# Side-chain requirements of a nanobody against a HEPN domain-containing protein

A surface built around a glycine-containing loop offers a binder few side chains to grip, and its exposed peptide groups cost energy to strip of water. The site considered here, on a HEPN domain-containing protein from Pseudomonadota, poses this problem, with such a loop set among helices bearing both charged and nonpolar residues.

Target sequence: MYEKGRSFVMAGGLVKAYEGHRFVYLHLLCQGLECIGKALLLAHDYGKYEPILRKDFGHDLEVLVAEVDRNAGGPFLSSQSTSELKLLNAYYKRHMLRYGDAGDFNKESLQVCADHLHSDLVNCLTELNEIFATEKGDA

Starting nanobody sequence: QLQLVESGGGLVQAGGSMRLSCAASGSIIGYVMGWHRQAPGKQRELVAAIDDDRTYYDDSVKGRFTISRDNTKNTVYLQMNSLKVEDTAVYYCARRNERKVAALLYWGQGTQVTVSS

Backbone model:
């Protein structure tokens, strides 16, 4: 779960660096956050979260992050990242980043930004790599 | 050696109010400060949190409790209004680094809040 999420975030960085399609970049960041958030819940309490992750969170990133925050003793994303997430989640949970028309975003004058969210995800990867590397190293 | 010292707890009648204080021995700037509670036989749960920008509240206390901070005194407050018997618990102050998702919380010793009917 975590390795897939980390790969999505890294792939998003590559799409941005090579001036790829903006919705692909945004979608990869959202997928990365979803996988990382679910991995954090499972690492916190596997027995509690394993049976409910398929149904109760779906693709709603705000519900997922709220549960991560509850376990972490408060918000883990910055205020700016949280504001970006609210906008992105409105489209992500409805699969619009995958299937939506980019022109419809621009016609609504919606400026969907993920710069702070991207930075926060990258900045926490060092901590997360240590956490999940320890779990993988149990053998 | 961070120390978190809670005060202000005690006995209060249902419907009453109480203010808890948490004095930190070091700076609270750049940290997530929180109040947690543990009722007898239950797990410790997050009640409210505050960082430099915003506040968070559990749904069970939203509209009744207010978290605030004084950075010059390195102190966090929990104003508890319209108290209910189910708010009876030991209340703990906690500190966490910002942007840590699995960080260890530093805990105070706790203060008892008892709400009588």
């Amino acid at each position: 779960m975590y390795e897939k999420g980390r790969s999505f975030v890294m792939a998003g960085g590559l799409v941005k660096a090579y001036e790829g399609h903006r919705f692909v970049y945004l979608h990869l960041l959202c997928q990365g956050l979803e996988c990382i958030g679910k991995a954090l819940l499972l690492a916190h309490d596997y027995g509690k979260y394993e049976p409910i992750l398929r149904k109760d969170f779906g693709h709603d990133l705000e519900v997922l992050v709220a549960e991560v925050d509850r376990n972490a003793g408060g918000p883990f994303l910055s205020s700016q990242s949280t504001s970006e997430l609210k906008l992105l989640n409105a489209y992500y949970k409805r699969h619009m980043l995958r299937y939506g028309d980019a022109g419809d975003f621009n016609k609504e004058s919606l400026q969907v930004c993920a710069d702070h969210l991207h930075s926060d995800l990258v900045n926490c990867l060092t901590e997360l790599n240590e956490i999940f590397a320890t779990e993988k190293g149990d053998a | 050696q961070l120390q978190l010292v809670e005060s202000g707890g005690g006995l209060v009648q249902a419907g009453g109010s109480m203010r808890l204080s948490c004095a930190a021995s070091g700076s609270i700037i750049g940290y997530v400060m929180g109040w947690h509670r543990q009722a007898p036989g239950k797990q410790r749960e997050l009640v409210a949190a505050i960082d430099d920008d915003r506040t968070y509240y559990d749904d069970s206390v939203k509209g009744r409790f207010t978290i605030s901070r004084d950075n010059t005194k390195n102190t966090v407050y929990l104003q508890m209004n319209s108290l209910k018997v189910e708010d009876t618990a030991v209340y703990y102050c906690a500190r966490r680094n910002e942007r840590k998702v699995a960080a260890l919380l530093y805990w105070g010793q706790g203060t008892q809040v008892t709400v009588s009917s």

All structures and binding effects described here are computed, not measured. Residues are numbered sequentially along each chain, without an antibody numbering scheme. Each mutant of the binder is built on and compared with the running best, initially the starting design.

## R54Q

In CDR2, R54 lies against target P75 and S79 and hydrogen-bonds to T82 and the L77 backbone. The main point about R54Q here is that it is predicted to weaken the interaction. No reliable pose emerges, so the cause remains open.

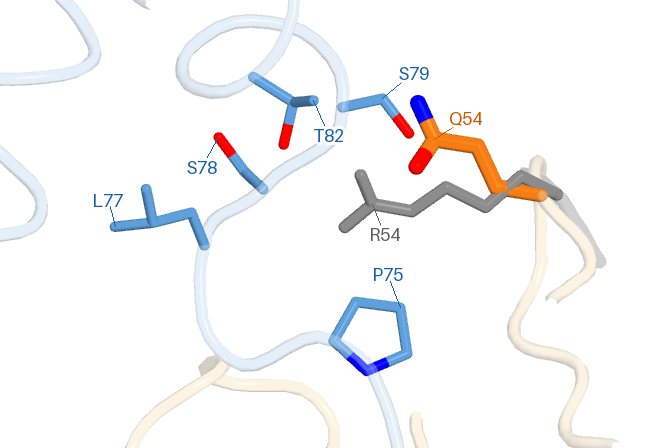
R54Q overlaid on the earlier pose, with the old side chain gray, the new one orange and target P75, L77, S79 and T82 blue. Throughout, dashed lines are the polar contacts of just the one model drawn; only those that persist from model to model count as bonds in the text.

## Y56F/R96N

Binder Y56 grazes target R70, while R96, in CDR3, contacts target A72 and hydrogen-bonds to the backbone of A72, G74 and P75. Applying Y56F/R96N yields a looser predicted binder, with no dependable placement. Asparagine may be too short to bridge the loop, although the two mutations are not separated.

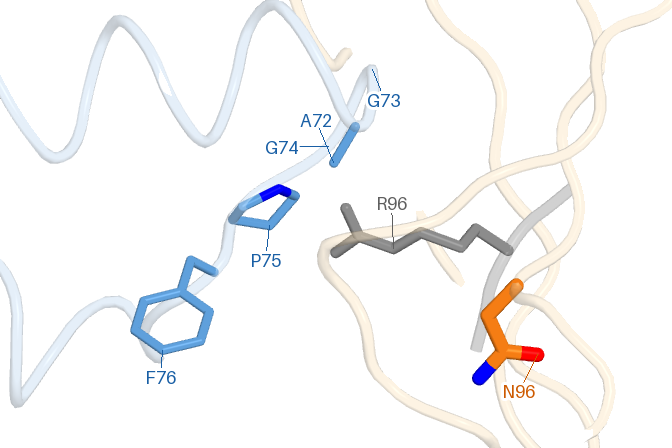
R96N beside target residues A72 to F76.

## A49V/R96M

This pair alters binder A49, which brushes target G73 and G74, together with the loop-binding R96. The variant is predicted to be a weaker binder than the running best, and its pose is uncertain. Methionine is long but cannot donate arginine's hydrogen bonds, a plausible cost alongside any effect of valine.

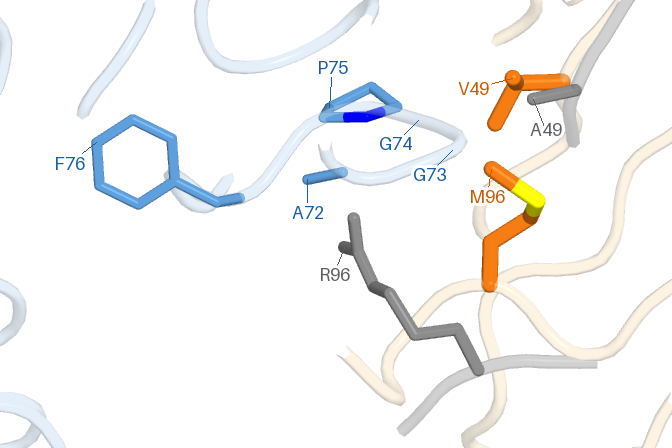
A49V/R96M overlaid on the earlier pose, with target A72 to F76.

## R96L

Leucine alone now replaces the arginine bonded to target A72, G74 and P75. Carrying R96L, the binder is expected to attach less firmly. It finds no convincing pose, which suggests that hydrocarbon cannot substitute for a guanidinium group against this backbone.

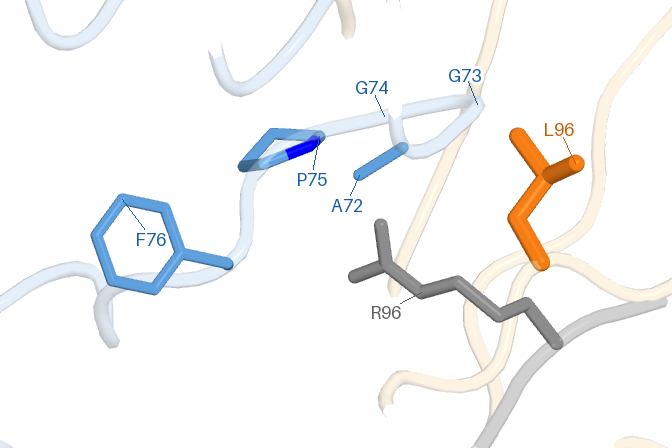
R96L overlaid on the earlier pose, with target A72 to F76.

## K100M/V101P

Binder K100 rests against target E127, while binder V101 contacts target L40 and F76 and bonds to E127 through its own backbone. K100M/V101P weakens the predicted interaction, leaving the geometry unresolved. Proline lacks an amide hydrogen and methionine removes a positive charge near a glutamate, so either could contribute.

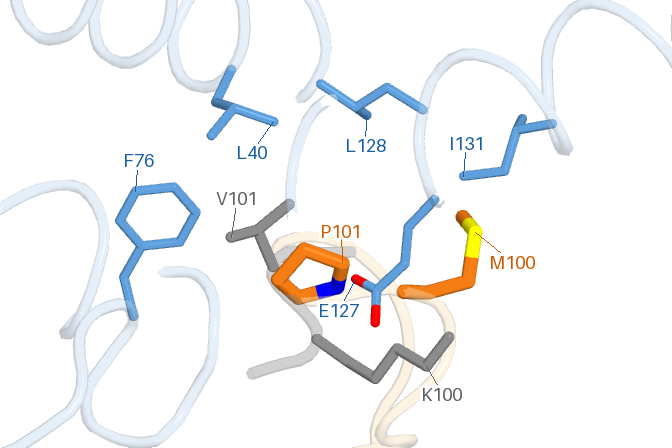
K100M/V101P with target L40, F76, E127, L128 and I131.

## V101Y/L105V

Binder V101, which meets target L40, F76 and E127, changes along with binder L105, which only skims target A72. V101Y/L105V yields a binder computed to be looser, without a trustworthy pose. Tyrosine may be too bulky for the space valine fills, but its effect is not isolated.

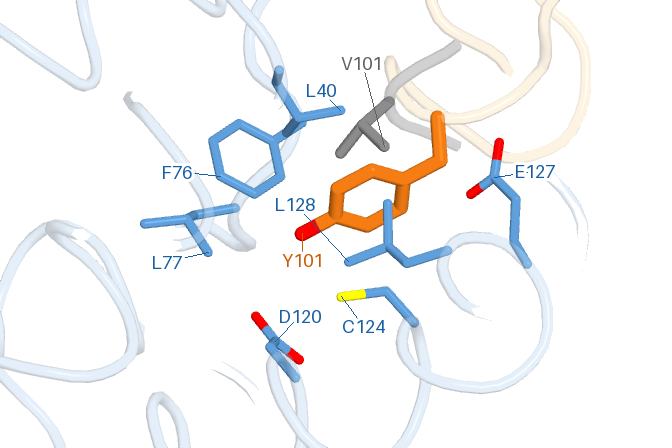
V101Y overlaid on the earlier pose, near target L40, F76, C124 and E127.

## Y56W

In CDR2, Y56 makes only marginal contact with target R70. The Y56W variant is a stronger predicted binder and becomes the running best. W56 itself merely grazes target D69, but CDR3 contacts shift. The backbone hydrogen bond from binder A102 to target E127 gives way to one from binder K100. Binder V101 exchanges packing against target F76 for C124 and E127, and binder R96 loses its packing against target A72. The larger ring may therefore act indirectly, by adjusting how the nanobody sits.

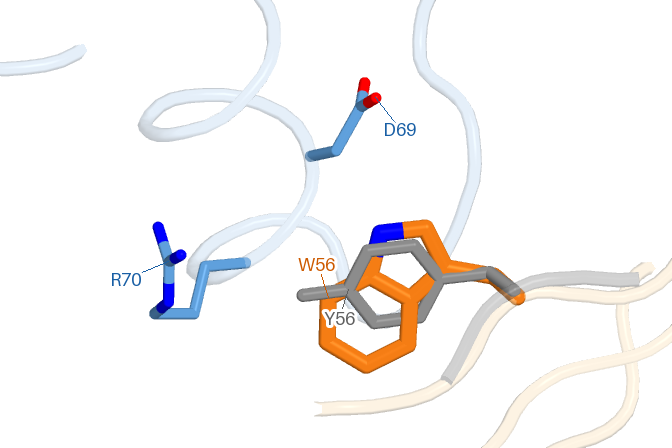
Y56W beside target D69 and R70.

## R96L on the Y56W background

Binder R96 still hydrogen-bonds to the backbone of target A72, G74 and P75. With R96L, the binder is predicted to attach far less firmly. No credible pose results, again consistent with a need for hydrogen-bond donors at this position.

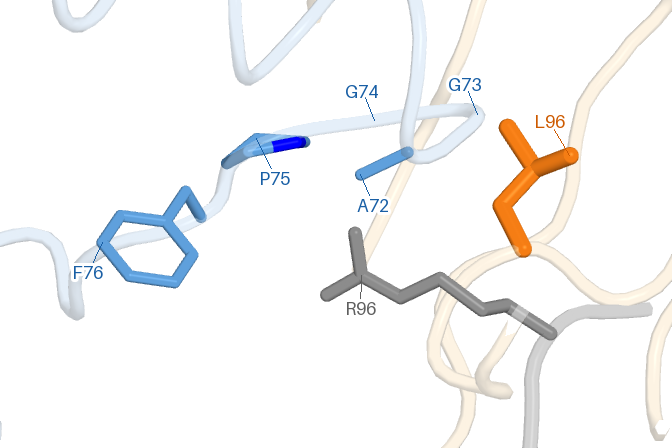
R96L superimposed on the earlier pose, beside target A72 to F76.

## K100N/A102P

Binder K100 now forms a salt bridge with target D120, contacts F76 and C124, and hydrogen-bonds to the F76 backbone and, through its own backbone, to E127. Binder A102 lightly touches target E127 and I131. The predicted effect of K100N/A102P is a weaker interaction.

N100 keeps the bond to target F76 and lies against D120 and C124. Binder P102 meets target L40, A72 and F76, and binder V32 reaches target G74. However, the salt bridge disappears, and binder V101 loses its bond to target E127 and its contacts with C124 and L128. The added packing apparently fails to repay these losses.

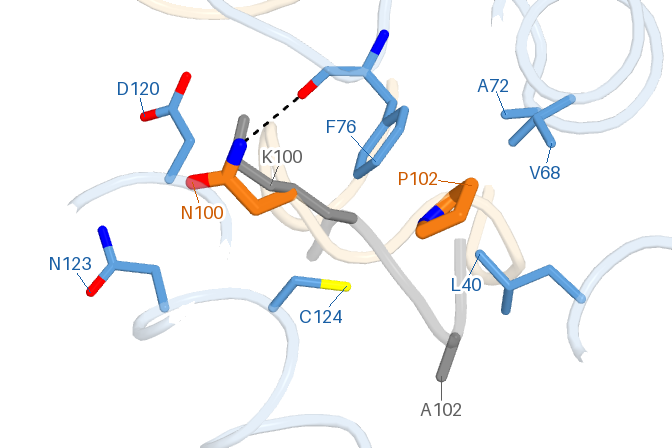
K100N/A102P with target L40, A72, F76, D120 and C124.

## R54S

Binder R54 retains its contacts with target P75, L77, S79 and T82. Introducing R54S yields a much looser predicted binder that cannot be placed reliably. Serine is probably too short to span these residues.

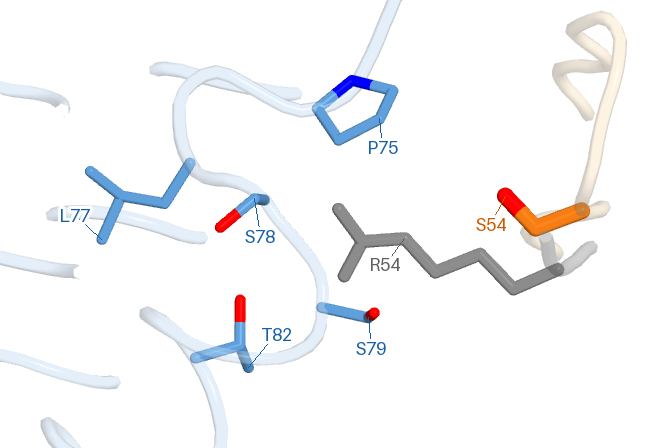
R54S with target P75, L77, S79 and T82.

## R96I/R99A

These mutations remove two binder arginines: R96, bonded to the target loop, and R99, which forms a salt bridge with target E130. The variant is modelled as a far weaker binder than the running best, with no settled pose. This agrees with the other R96 replacements, though losing the salt bridge may add to the cost.

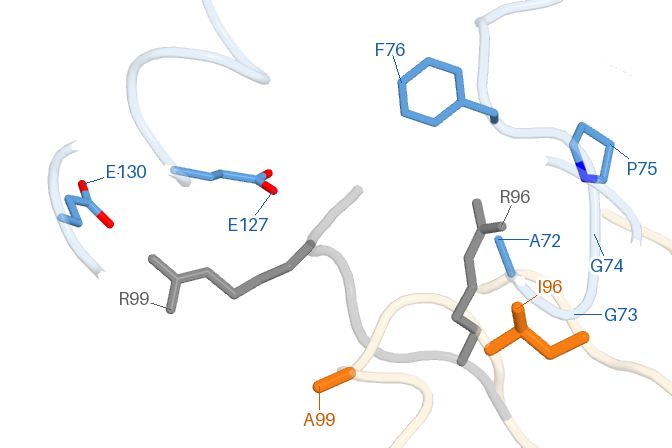
R96I/R99A overlaid on the earlier pose, with target A72 to F76, E127 and E130.

## R54Q on the Y56W background

Glutamine again replaces the arginine that engages target P75, L77, S79 and T82. Carrying R54Q, this binder is expected to attach more firmly, and the mutation is retained. Q54 preserves all of arginine's contacts. Binder V32 and W56 gain packing against target G74 and D69, respectively, while binder V101 trades target C124 for F76. Reach and hydrogen bonding thus seem to matter more than charge. Since the same mutation scores worse in the starting design, its predicted benefit depends on W56.

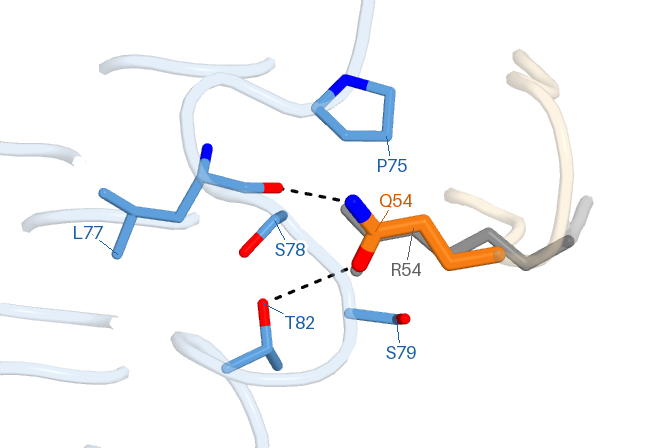
R54Q with target P75, L77, S79 and T82.

## A103E

Binder A103 sits just within reach of target E127. A103E is computed to weaken the interaction. The glutamate makes no persistent target contact, and repulsion from target E127 is one possible explanation.

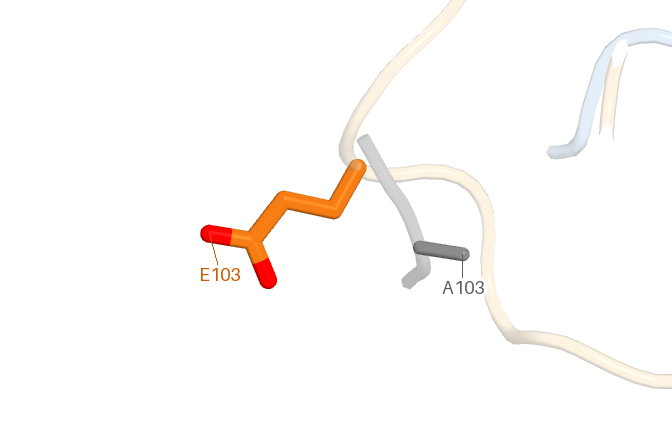
A103E, with no target residue close enough to draw.

## T55I/L104P

Neither binder T55 nor L104 touches the target consistently. T55I/L104P yields a tighter predicted binder, and both mutations are carried forward. The new residues also lack steady contacts, but others change. Binder D53 gains a hydrogen bond to the target S79 backbone, binder W56 gains one to target D69, and binder L105 settles against target G73. Meanwhile, binder Q54 loses its bond to target T82, binder D58 its salt bridge with target R70, and binder A102 its contact with target I131. Altered loop conformation may be responsible, but this mixed exchange does not clearly explain the gain, and neither mutation can be credited alone.

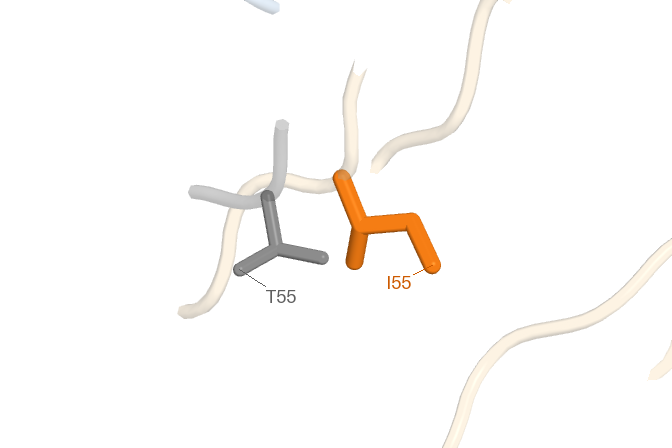
T55I, with no target residue near enough to show.

## D53R

Binder D53 lies against target S79 and hydrogen-bonds to both its side chain and its backbone. The D53R variant is a weaker predicted binder than the running best. R53 only brushes target S78, and although binder Q54 picks up a bond to the target S79 backbone, binder W56 loses its bond to target D69. A short hydrogen-bond acceptor probably suits this serine better than a long cation does.

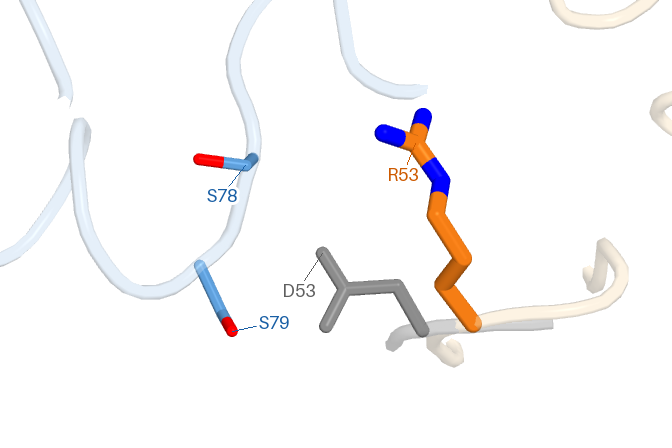
D53R beside target S78 and S79.

## What the target asks of a binder

The best design overall is R54Q/T55I/Y56W/L104P. It is predicted to bind far better than the starting design, with moderate confidence in the modelled interface.

Final sequence: QLQLVESGGGLVQAGGSMRLSCAASGSIIGYVMGWHRQAPGKQRELVAAIDDDQIWYDDSVKGRFTISRDNTKNTVYLQMNSLKVEDTAVYYCARRNERKVAAPLYWGQGTQVTVSS

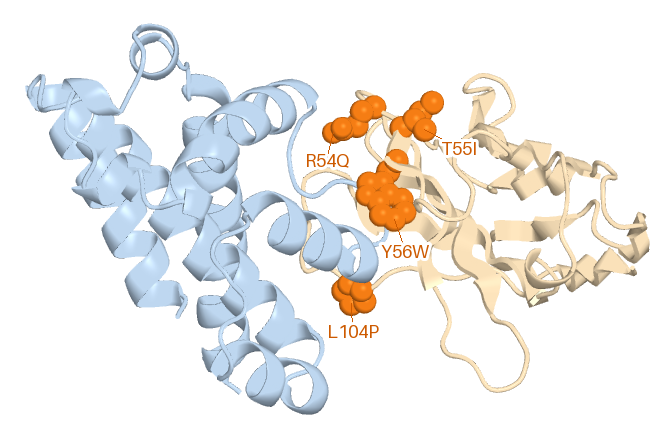
The final complex, with the target pale blue, the binder pale orange and the side chains of R54Q/T55I/Y56W/L104P as orange spheres.

The predictions favor a binder that hydrogen-bonds to the target's exposed loop backbone. Binder R96 is central, bridging target A72, G74 and P75. In CDR2, they favor aspartate at position 53 facing target S79, tryptophan at 56 against target D69, R70 and P75, and a long polar side chain at 54, preferably glutamine once W56 is present. In CDR3, they favor keeping K100 near target E127 and E130, the compact V101 against target F76, and the backbone bonds from binder positions 101 and 102 to target E127. Binder I55 and P104 are favored as a pair, despite making no steady contact.

The same predictions argue against nonpolar or shorter replacements for binder R96, serine at 54, arginine at 53 and glutamate at 103. Proline at 101 or 102 and tyrosine at 101 also appear unfavorable, although each is tested only alongside another mutation.